# Mutating a minibinder against a gamma-glutamylcyclotransferase

An arginine on a loop stands out in this site on a gamma-glutamylcyclotransferase from Flavobacteriaceae. Its long, positively charged side chain belongs to a surface otherwise rich in tyrosines, glutamates and hydrophobic residues.

Target sequence: MQYLFTYGTLQNHEIQNHVFGRRLHGSRDILEAFRFSSEKIMGRYLVVEETKNTSDQIEGVVYELQQNELAMADQYEGEAYKKIEVSLKSGKIAWVYTKA

Starting minibinder, 79 residues: SMEEKLKKEIRELIEEFIEKPPEEQEEVVKRIVKKIKKLLRVMGIEPTPESIESELIKLAVPYGPLAMQGLLDILKELQ

The predicted pose of the binder on its target:
């Protein structure tokens, strides 16, 4: 069992159905010491970047993933992101995709 | 088939969207929406804001979250 923290399109239930084949069960959580980057990709996108300040926070949703679903998330997120493991404000340990 | 032809054309437009600068992207999405409406009619599905978004999501998944975010943001503005 693994957790995935999302702040982007993977919160969309229809995208979840296409990526994972099911709707995910999630709960609100907070990623501390991160902010949205000021650098836009394609002129419209924001990605998160780590800071050293716990007052920088990203609100999102943490989902419980089944055994093979992390690989499905990797395939959707692609090479533009890297995956790191973090401790969320709730105390859950989760994967998050950040700028590579 | 007409369905497969339209899907191919929409994928080519998504690729065009990815390569265009931001100021040109809205017009590409308008062209995508027109093709999706035609695709939905060929499939016997009523074109609504919801069915257009659903078909766009289905076709855009292979292009990843960056393309998906941009396409959906603009679609929301148009609808």
């Amino acid at each position: 069992m693994q957790y995935l923290f999302t702040y982007g399109t993977l919160q969309n239930h229809e995208i979840q159905n296409h990526v994972f084949g099911r709707r995910l069960h999630g709960s609100r959580d907070i990623l501390e010491a991160f902010r949205f980057s000021s650098e836009k990709i394609m002129g419209r996108y924001l990605v998160v970047e780590e800071t050293k300040n716990t007052s920088d926070q990203i609100e999102g949703v943490v989902y419980e993933l089944q055994q093979n679903e992390l690989a499905m998330a990797d395939q959707y997120e692609g090479e533009a992101y890297k995956k790191i493991e973090v401790s969320l404000k709730s105390g859950k340990i989760a994967w998050v995709y950040t700028k590579a | 088939s007409m369905e497969e032809k339209l899907k191919k054309e929409i994928r080519e437009l998504i690729e065009e969207f990815i390569e265009k600068p931001p100021e040109e992207q809205e017009e590409v999405v308008k062209r995508i929406v027109k093709k999706i409406k035609k695709l939905l009619r060929v499939m016997g599905i009523e074109p609504t804001p919801e069915s257009i978004e659903s078909e766009l999501i289905k076709l855009a998944v292979p292009y990843g979250p960056l393309a998906m975010q941009g396409l959906l943001d603009i679609l929301k503005e148009l609808q």

That arginine, the target's Arg44, shared its loop with Met42, Tyr45 and Leu46. In the starting complex, the binder's third helix lay against the target's helical Glu14, Ile15 and His18, while its fourth reached the loop, Thr9, Tyr76, Glu77 and Tyr81.

All structures and binding effects here came from computation, so they are plausible estimates and not measurements. Each design was built from and compared with the best so far, called the reference. Mutated residues always belong to the binder.

## 1. Ser54Thr and Leu72Tyr

Ser54, in helix 3, hydrogen-bonded to the target's Glu14, and Leu72, in helix 4, grazed Ile15. This pair of mutations brought a large predicted loss, and the binder could not be placed reliably. Threonine retains a hydroxyl, so the bulkier tyrosine may have been the problem, but neither was tested alone.

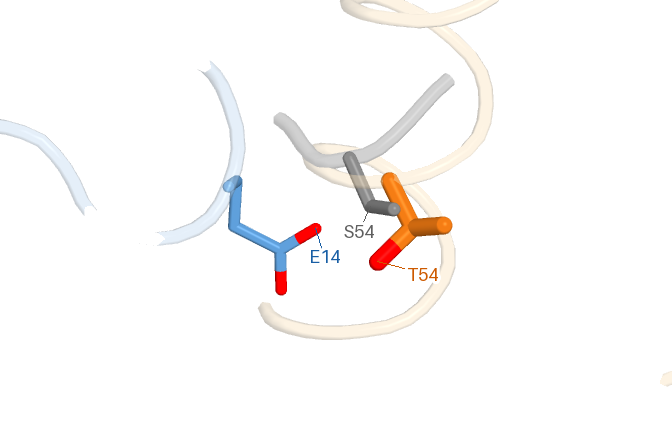
Ser54Thr near the target's Glu14, with the old side chain gray, the new one orange and target residues blue. Here and below, any dashes link polar atoms that lie close in one sampled model; the text counts only contacts that most of the models share.

## 2. Ser54Phe and Gly70Val

Ser54 bonded to Glu14, while Gly70 in helix 4 only brushed the target's Arg44. The design scored level with the reference, which stayed. Phe54 rested on Glu14, Val70 met Met42 and Arg44, and the binder's Glu53 gained a hydrogen bond to Asn12. These contacts may have offset the lost serine bond.

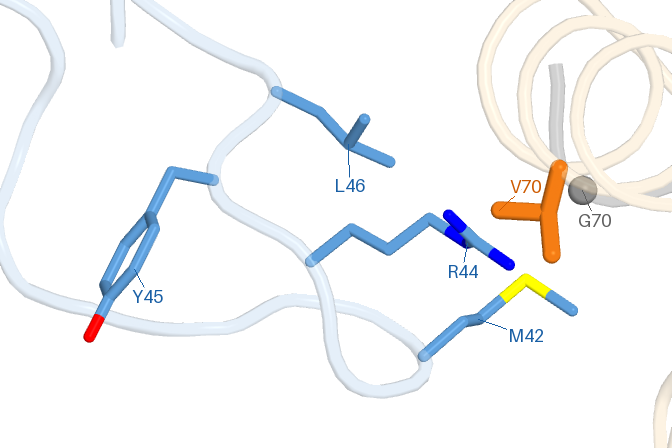
Gly70Val beside the target's Met42, Arg44, Tyr45 and Leu46.

## 3. Ile57Ala and Lys58His

These helix 3 neighbours both touched the target, Ile57 at Glu14 and Ile15, and Lys58 at His18. The design ranked far worse and had no dependable binding mode. Alanine removes most of a hydrophobic side chain, and histidine replaces a flexible chain with a ring. Either could have weakened the fit.

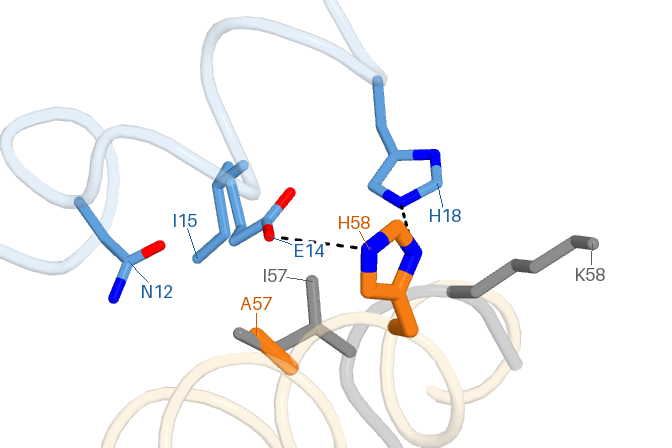
Ile57Ala and Lys58His with the target's Asn12, Glu14, Ile15 and His18.

## 4. Pro22Val and Ile74Arg

Pro22 in helix 2 sat against the target's Gly43, and Ile74 in helix 4 against Arg44. The result was a predicted loss. Val22 preserved the Gly43 contact, but Arg74 put a positive charge close to Arg44, making repulsion the likely cause.

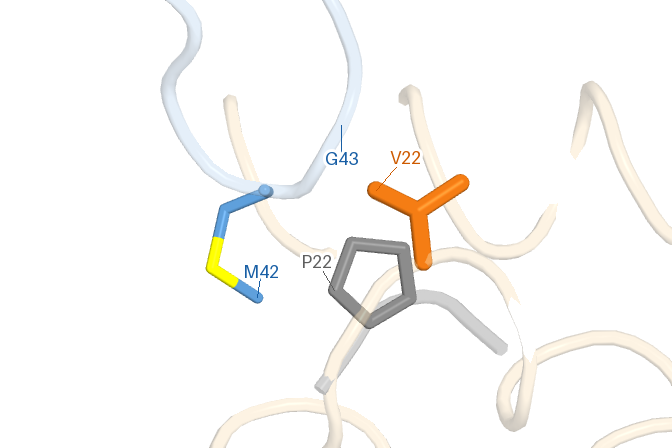
Pro22Val next to the target's Met42 and Gly43.

## 5. Lys58His and Gln69Lys

Lys58 leaned on the target's His18, and Gln69 in helix 4 lay against Thr9 and Tyr45. This design scored far below the reference, with its position on the target uncertain. Histidine at 58 had now appeared in two large losses, although a new charge at 69 might also have been costly.

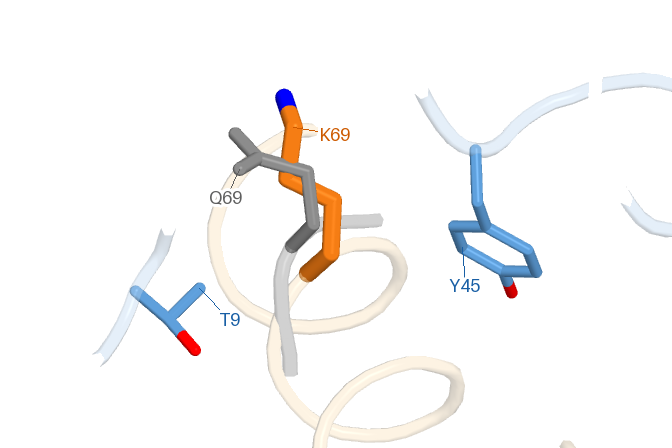
Gln69Lys with the target's Thr9 and Tyr45.

## 6. Gln25Tyr and Met68Tyr

Gln25 in helix 2 hydrogen-bonded to the target's Arg44, and Met68 in helix 4 nestled against Thr9 and Ile15. A large predicted loss followed, without a trustworthy complex. A rigid ring may not fit where methionine can bend, or the glutamine's bond may have been missed.

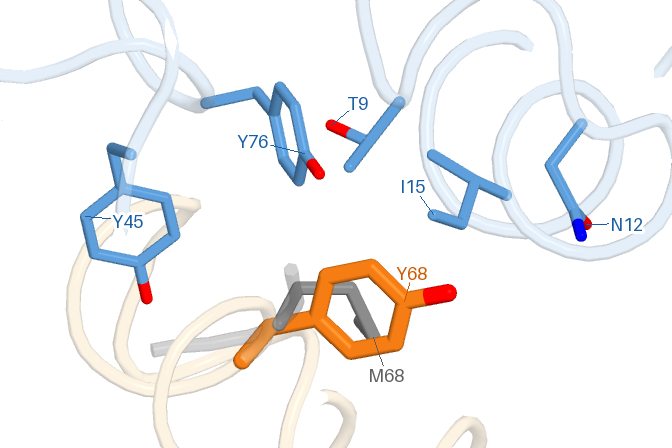
Met68Tyr among the target's Thr9, Asn12, Ile15, Tyr45 and Tyr76.

## 7. Pro65Ser and Leu66Thr

Early in helix 4, Pro65 touched the target's Tyr76, Glu77 and Tyr81, while Leu66 touched Ile41, Met42, Tyr45 and Tyr81. The design gave a predicted gain and became the reference, carrying both mutations forward.

Ser65 formed a backbone-to-backbone hydrogen bond with Tyr76 and bonded to both the backbone and side chain of Glu77. Thr66 lay against Tyr45. The binder's Gln69 gained a bond to the Leu46 backbone, while its Ile18 left Met42. Proline lacks a backbone NH, so replacing it plausibly freed a hydrogen-bond donor, though the smaller residue at 66 may also have helped the helix settle.

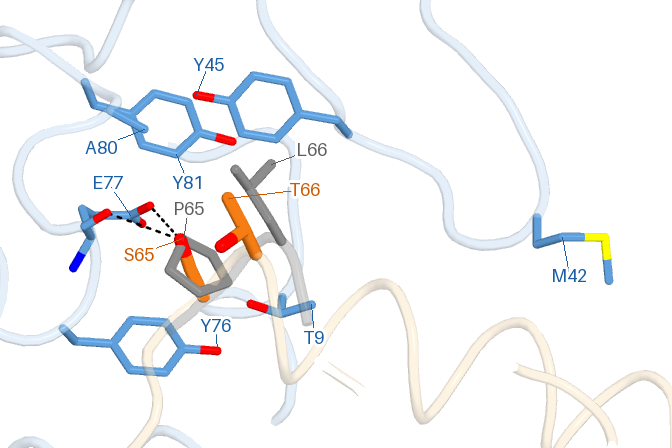
Pro65Ser and Leu66Thr facing the target's Thr9, Met42, Tyr45, Tyr76, Glu77, Ala80 and Tyr81.

## 8. Glu26Lys and Gln69Ser

Glu26 in helix 2 had no lasting target contact, whereas Gln69 touched Thr9, Tyr45 and Leu46 and bonded to the Leu46 backbone. The ranking was essentially unchanged, so neither mutation was kept. Lys26 found no partner, and Ser69 only skimmed Thr9 and Tyr45. A new backbone hydrogen bond from the binder's Pro22 to Arg44 may have compensated.

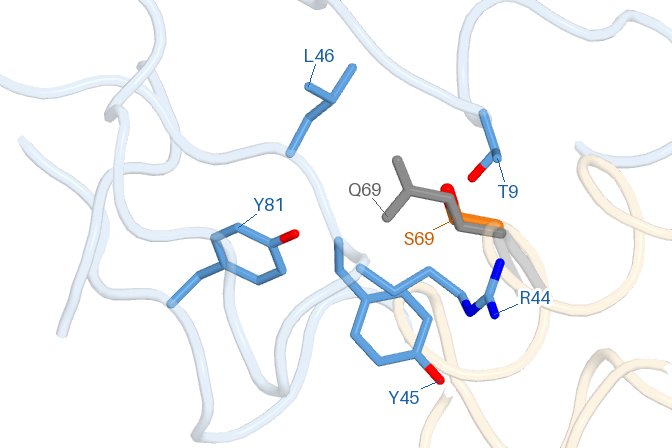
Gln69Ser near the target's Thr9, Arg44, Tyr45, Leu46 and Tyr81.

## 9. Ile57Tyr and Gln69Val

Ile57 covered the target's Glu14 and Ile15, and Gln69 reached its Leu46 backbone. The design ranked far worse, and no convincing pose emerged. Since serine had been tolerated at 69, losing the glutamine bond seemed an insufficient explanation. Valine's branched shape or tyrosine's bulk was more likely responsible.

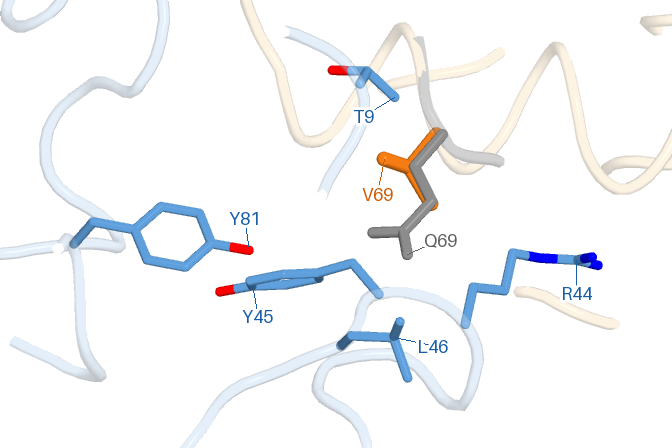
Gln69Val with the target's Thr9, Arg44, Tyr45, Leu46 and Tyr81.

## 10. Val61Ser and Met68Leu

Val61 in helix 3 pressed against the target's His18, and Met68 against Ile15. The design scored far below the reference and could not be docked with confidence. Serine offers less nonpolar surface than valine, and leucine is branched and shorter than methionine, so either could have spoiled the packing.

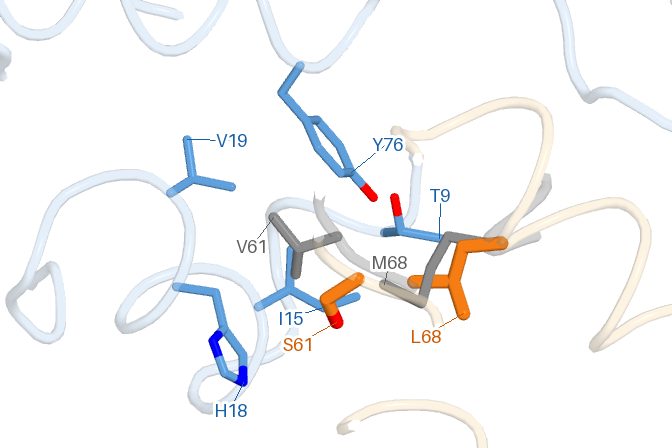
Met68Leu and Val61Ser beside the target's Thr9, Ile15, His18, Val19 and Tyr76.

## 11. Glu26Arg and Ile74Ala

Neither Glu26 nor Ile74 held a consistent target contact in this reference. The predicted effect was neutral, and the reference stood. Arg26 remained without a partner, and Ala74 brushed Arg44. This suggested that arginine's charge, more than the loss of isoleucine, had hurt design 4.

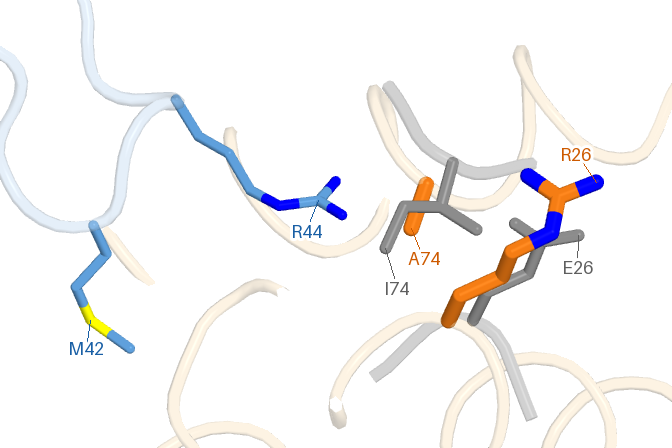
Ile74Ala and Glu26Arg with the target's Met42 and Arg44.

## 12. Glu55Met and Ser65Ala

Glu55 in helix 3 had no regular partner, while Ser65 bonded to the target's Tyr76 and Glu77. The design ranked about even and was not adopted. Met55 made no lasting contact. Ala65 kept the packing and the backbone bond with Tyr76, but the bonds to Glu77 vanished, as did Gln69's bond to Leu46. The backbone at 65 therefore seemed to matter more than the hydroxyl.

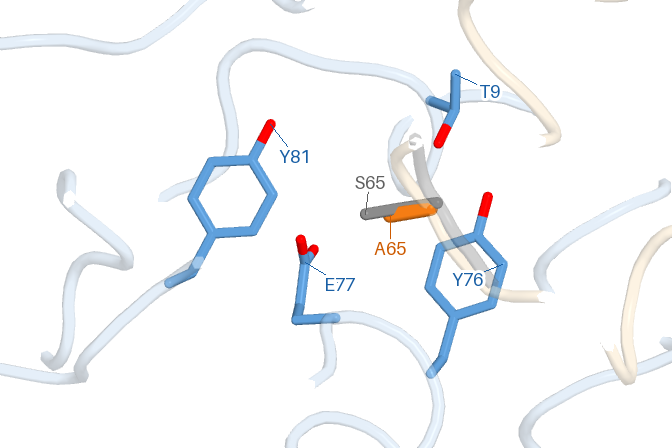
Ser65Ala near the target's Thr9, Tyr76, Glu77 and Tyr81.

## 13. Ser54Tyr and Lys58Tyr

Ser54 bonded to the target's Glu14, and Lys58, one turn along, lay on His18. The predicted loss was large. Each tyrosine packed against its predecessor's partner, and Pro22 gained a backbone bond to Arg44, but the hydrogen bonds to Glu14 and Leu46 disappeared. With phenylalanine tolerated at 54 earlier, the ring at 58 was the stronger suspect.

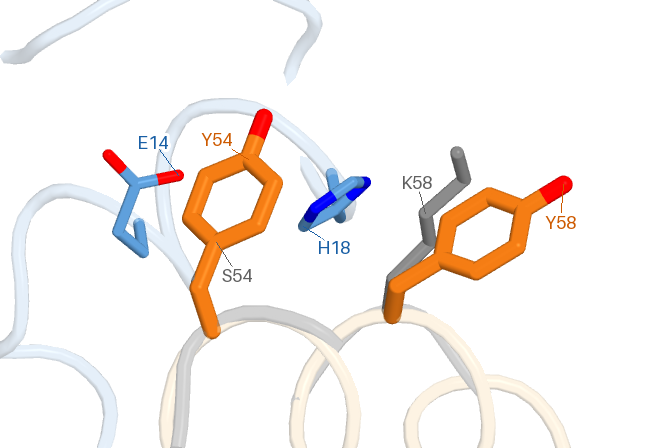
Ser54Tyr and Lys58Tyr against the target's Glu14 and His18.

## 14. Ser54Ala and Ile57Arg

Both original residues met the target's Glu14, Ser54 by a hydrogen bond and Ile57 by packing that extended to Ile15. The design ranked far worse. Ala54 hardly reached Glu14, while Arg57 formed a salt bridge with it and touched Asn12 and Ile15. An attractive charge pair apparently could not make up for losing the compact isoleucine, the serine bond, or both.

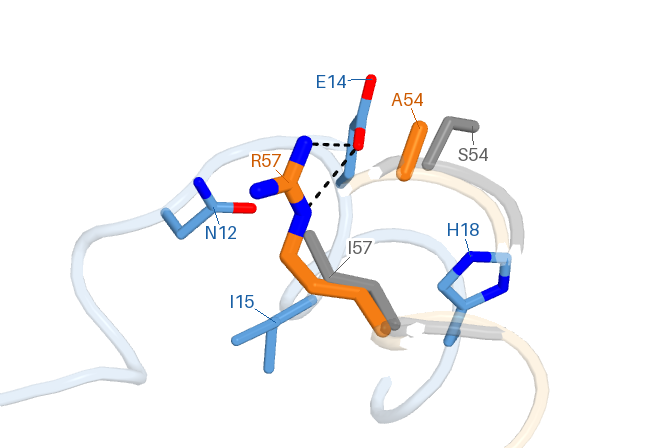
Ile57Arg and Ser54Ala with the target's Asn12, Glu14, Ile15 and His18.

## 15. Glu53Asn and Met68Arg

Glu53 in helix 3 grazed the target's Asn12, and Met68 rested on Ile15. The design scored far below the reference, with no reliable placement. Given how little Glu53 touched, the likelier cause was arginine, whose charge would be hard to accommodate in hydrophobic surroundings.

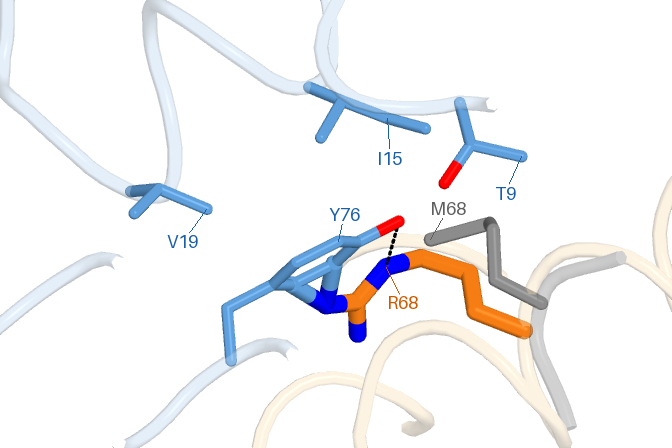
Met68Arg among the target's Thr9, Ile15, Val19 and Tyr76.

## 16. Lys58Arg and Val61Thr

Lys58 and Val61 both lay against the target's His18. This design tied approximately with the reference and did not replace it. Both new residues kept that contact, while the binder's Glu53 came near the like-charged Glu14. Arginine stays long and positive, and threonine shares valine's branched shape, which probably preserved the fit.

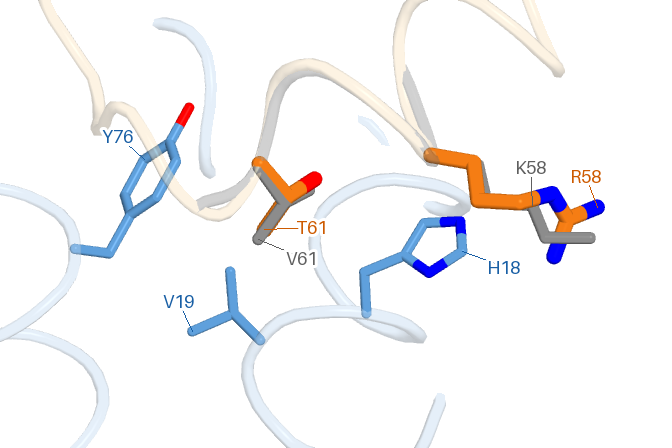
Val61Thr and Lys58Arg near the target's His18, Val19 and Tyr76.

## 17. Lys58Phe and Gly64Asp

Lys58 contacted the target's His18, and Gly64, in the loop before helix 4, lightly touched Tyr76. The outcome was a large predicted loss and an unresolved pose. It matched the earlier results with rings at 58, although aspartate could also have strained a turn suited to glycine.

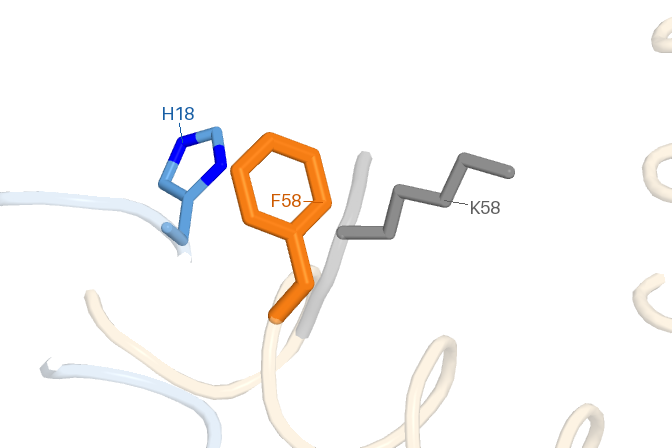
Lys58Phe beside the target's His18.

## 18. Pro62Ser and Glu77Lys

The binder's Pro62 in helix 3 and its own Glu77 in helix 4 had no persistent target contacts. The design ranked better, and both mutations entered the new reference. Neither new residue engaged the target steadily, but Val61 now also packed against Tyr76. Removing the proline might have let helix 3 adjust, or the charge reversal might have helped. The contacts did not settle the cause.

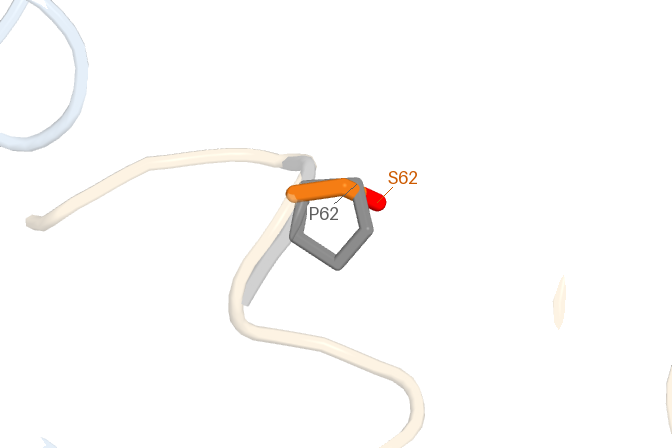
Pro62Ser, with no target residue close enough to be drawn.

## 19. Phe17Asn and Ile57Phe

Phe17 in helix 1 skimmed the target's Tyr45, and Ile57 sat on Glu14 and Ile15. The design scored far below the reference. Asn17 had no stable contact, and Phe57 touched Asn12 and Glu14 but not Ile15. The binder's Pro22 met Arg44, while Met68 lost Thr9 and Ile74 lost Arg44. The ring may have displaced the binder, though removing Phe17 could also have disturbed its fold.

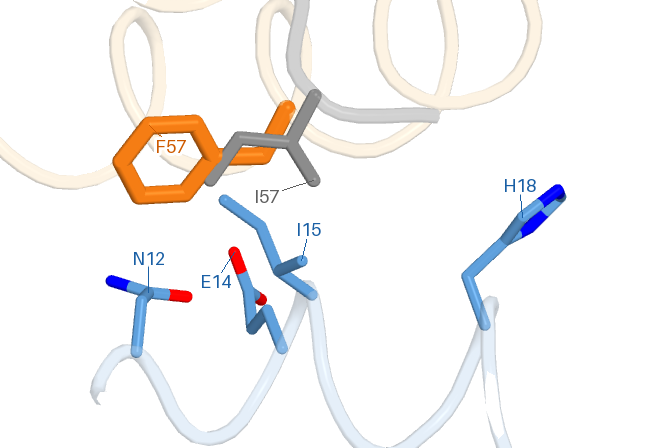
Ile57Phe with the target's Asn12, Glu14, Ile15 and His18.

## The resulting binder

Design 18 was the best overall, carrying Pro62Ser, Pro65Ser, Leu66Thr and Glu77Lys. It ranked far better than the start, and its interface was predicted with confidence.

Final sequence: SMEEKLKKEIRELIEEFIEKPPEEQEEVVKRIVKKIKKLLRVMGIEPTPESIESELIKLAVSYGSTAMQGLLDILKKLQ

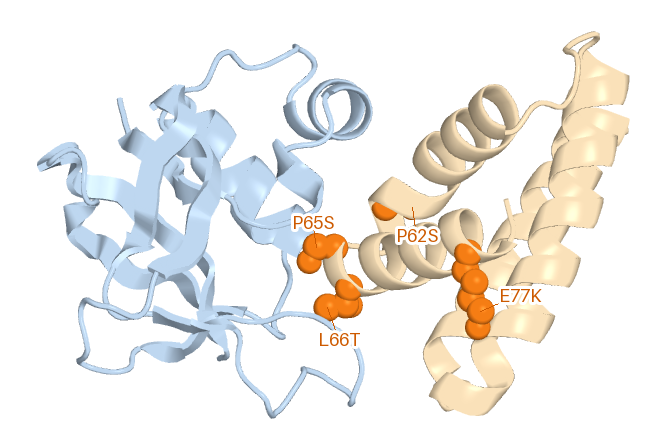
The final complex, with the target pale blue, the binder pale orange and side chains that differ from the start as orange spheres.

## What the predictions favor for this target

Because mutations came in pairs, these preferences are inferences. Against the target's Glu14, Ile15 and His18, the predictions favor a compact hydrophobic isoleucine at binder position 57, a long positive lysine or arginine at 58, and a branched valine or threonine at 61. Ser54 supplied a hydrogen bond to Glu14, though one design did as well without it.

In helix 4, they favor a small residue with a free backbone NH at 65, serine or alanine, facing the target's Tyr76 and Glu77. Threonine at 66 suited Met42, Tyr45 and Tyr81, and flexible methionine at 68 suited Thr9, Ile15 and Tyr76. Position 69 accepted polar, uncharged glutamine or serine. The target's Arg44 was met by neutral partners, a hydrogen bond from Gln25 and packing from Ile74. Serine at 62 and lysine at 77 helped as a pair without steady contacts of their own.

The predictions argue against rings at 58, lysine or valine at 69, and a positive charge at 74 beside Arg44. Above all, they discourage replacing Ile57 or Met68, since every design that changed either suffered a large predicted loss.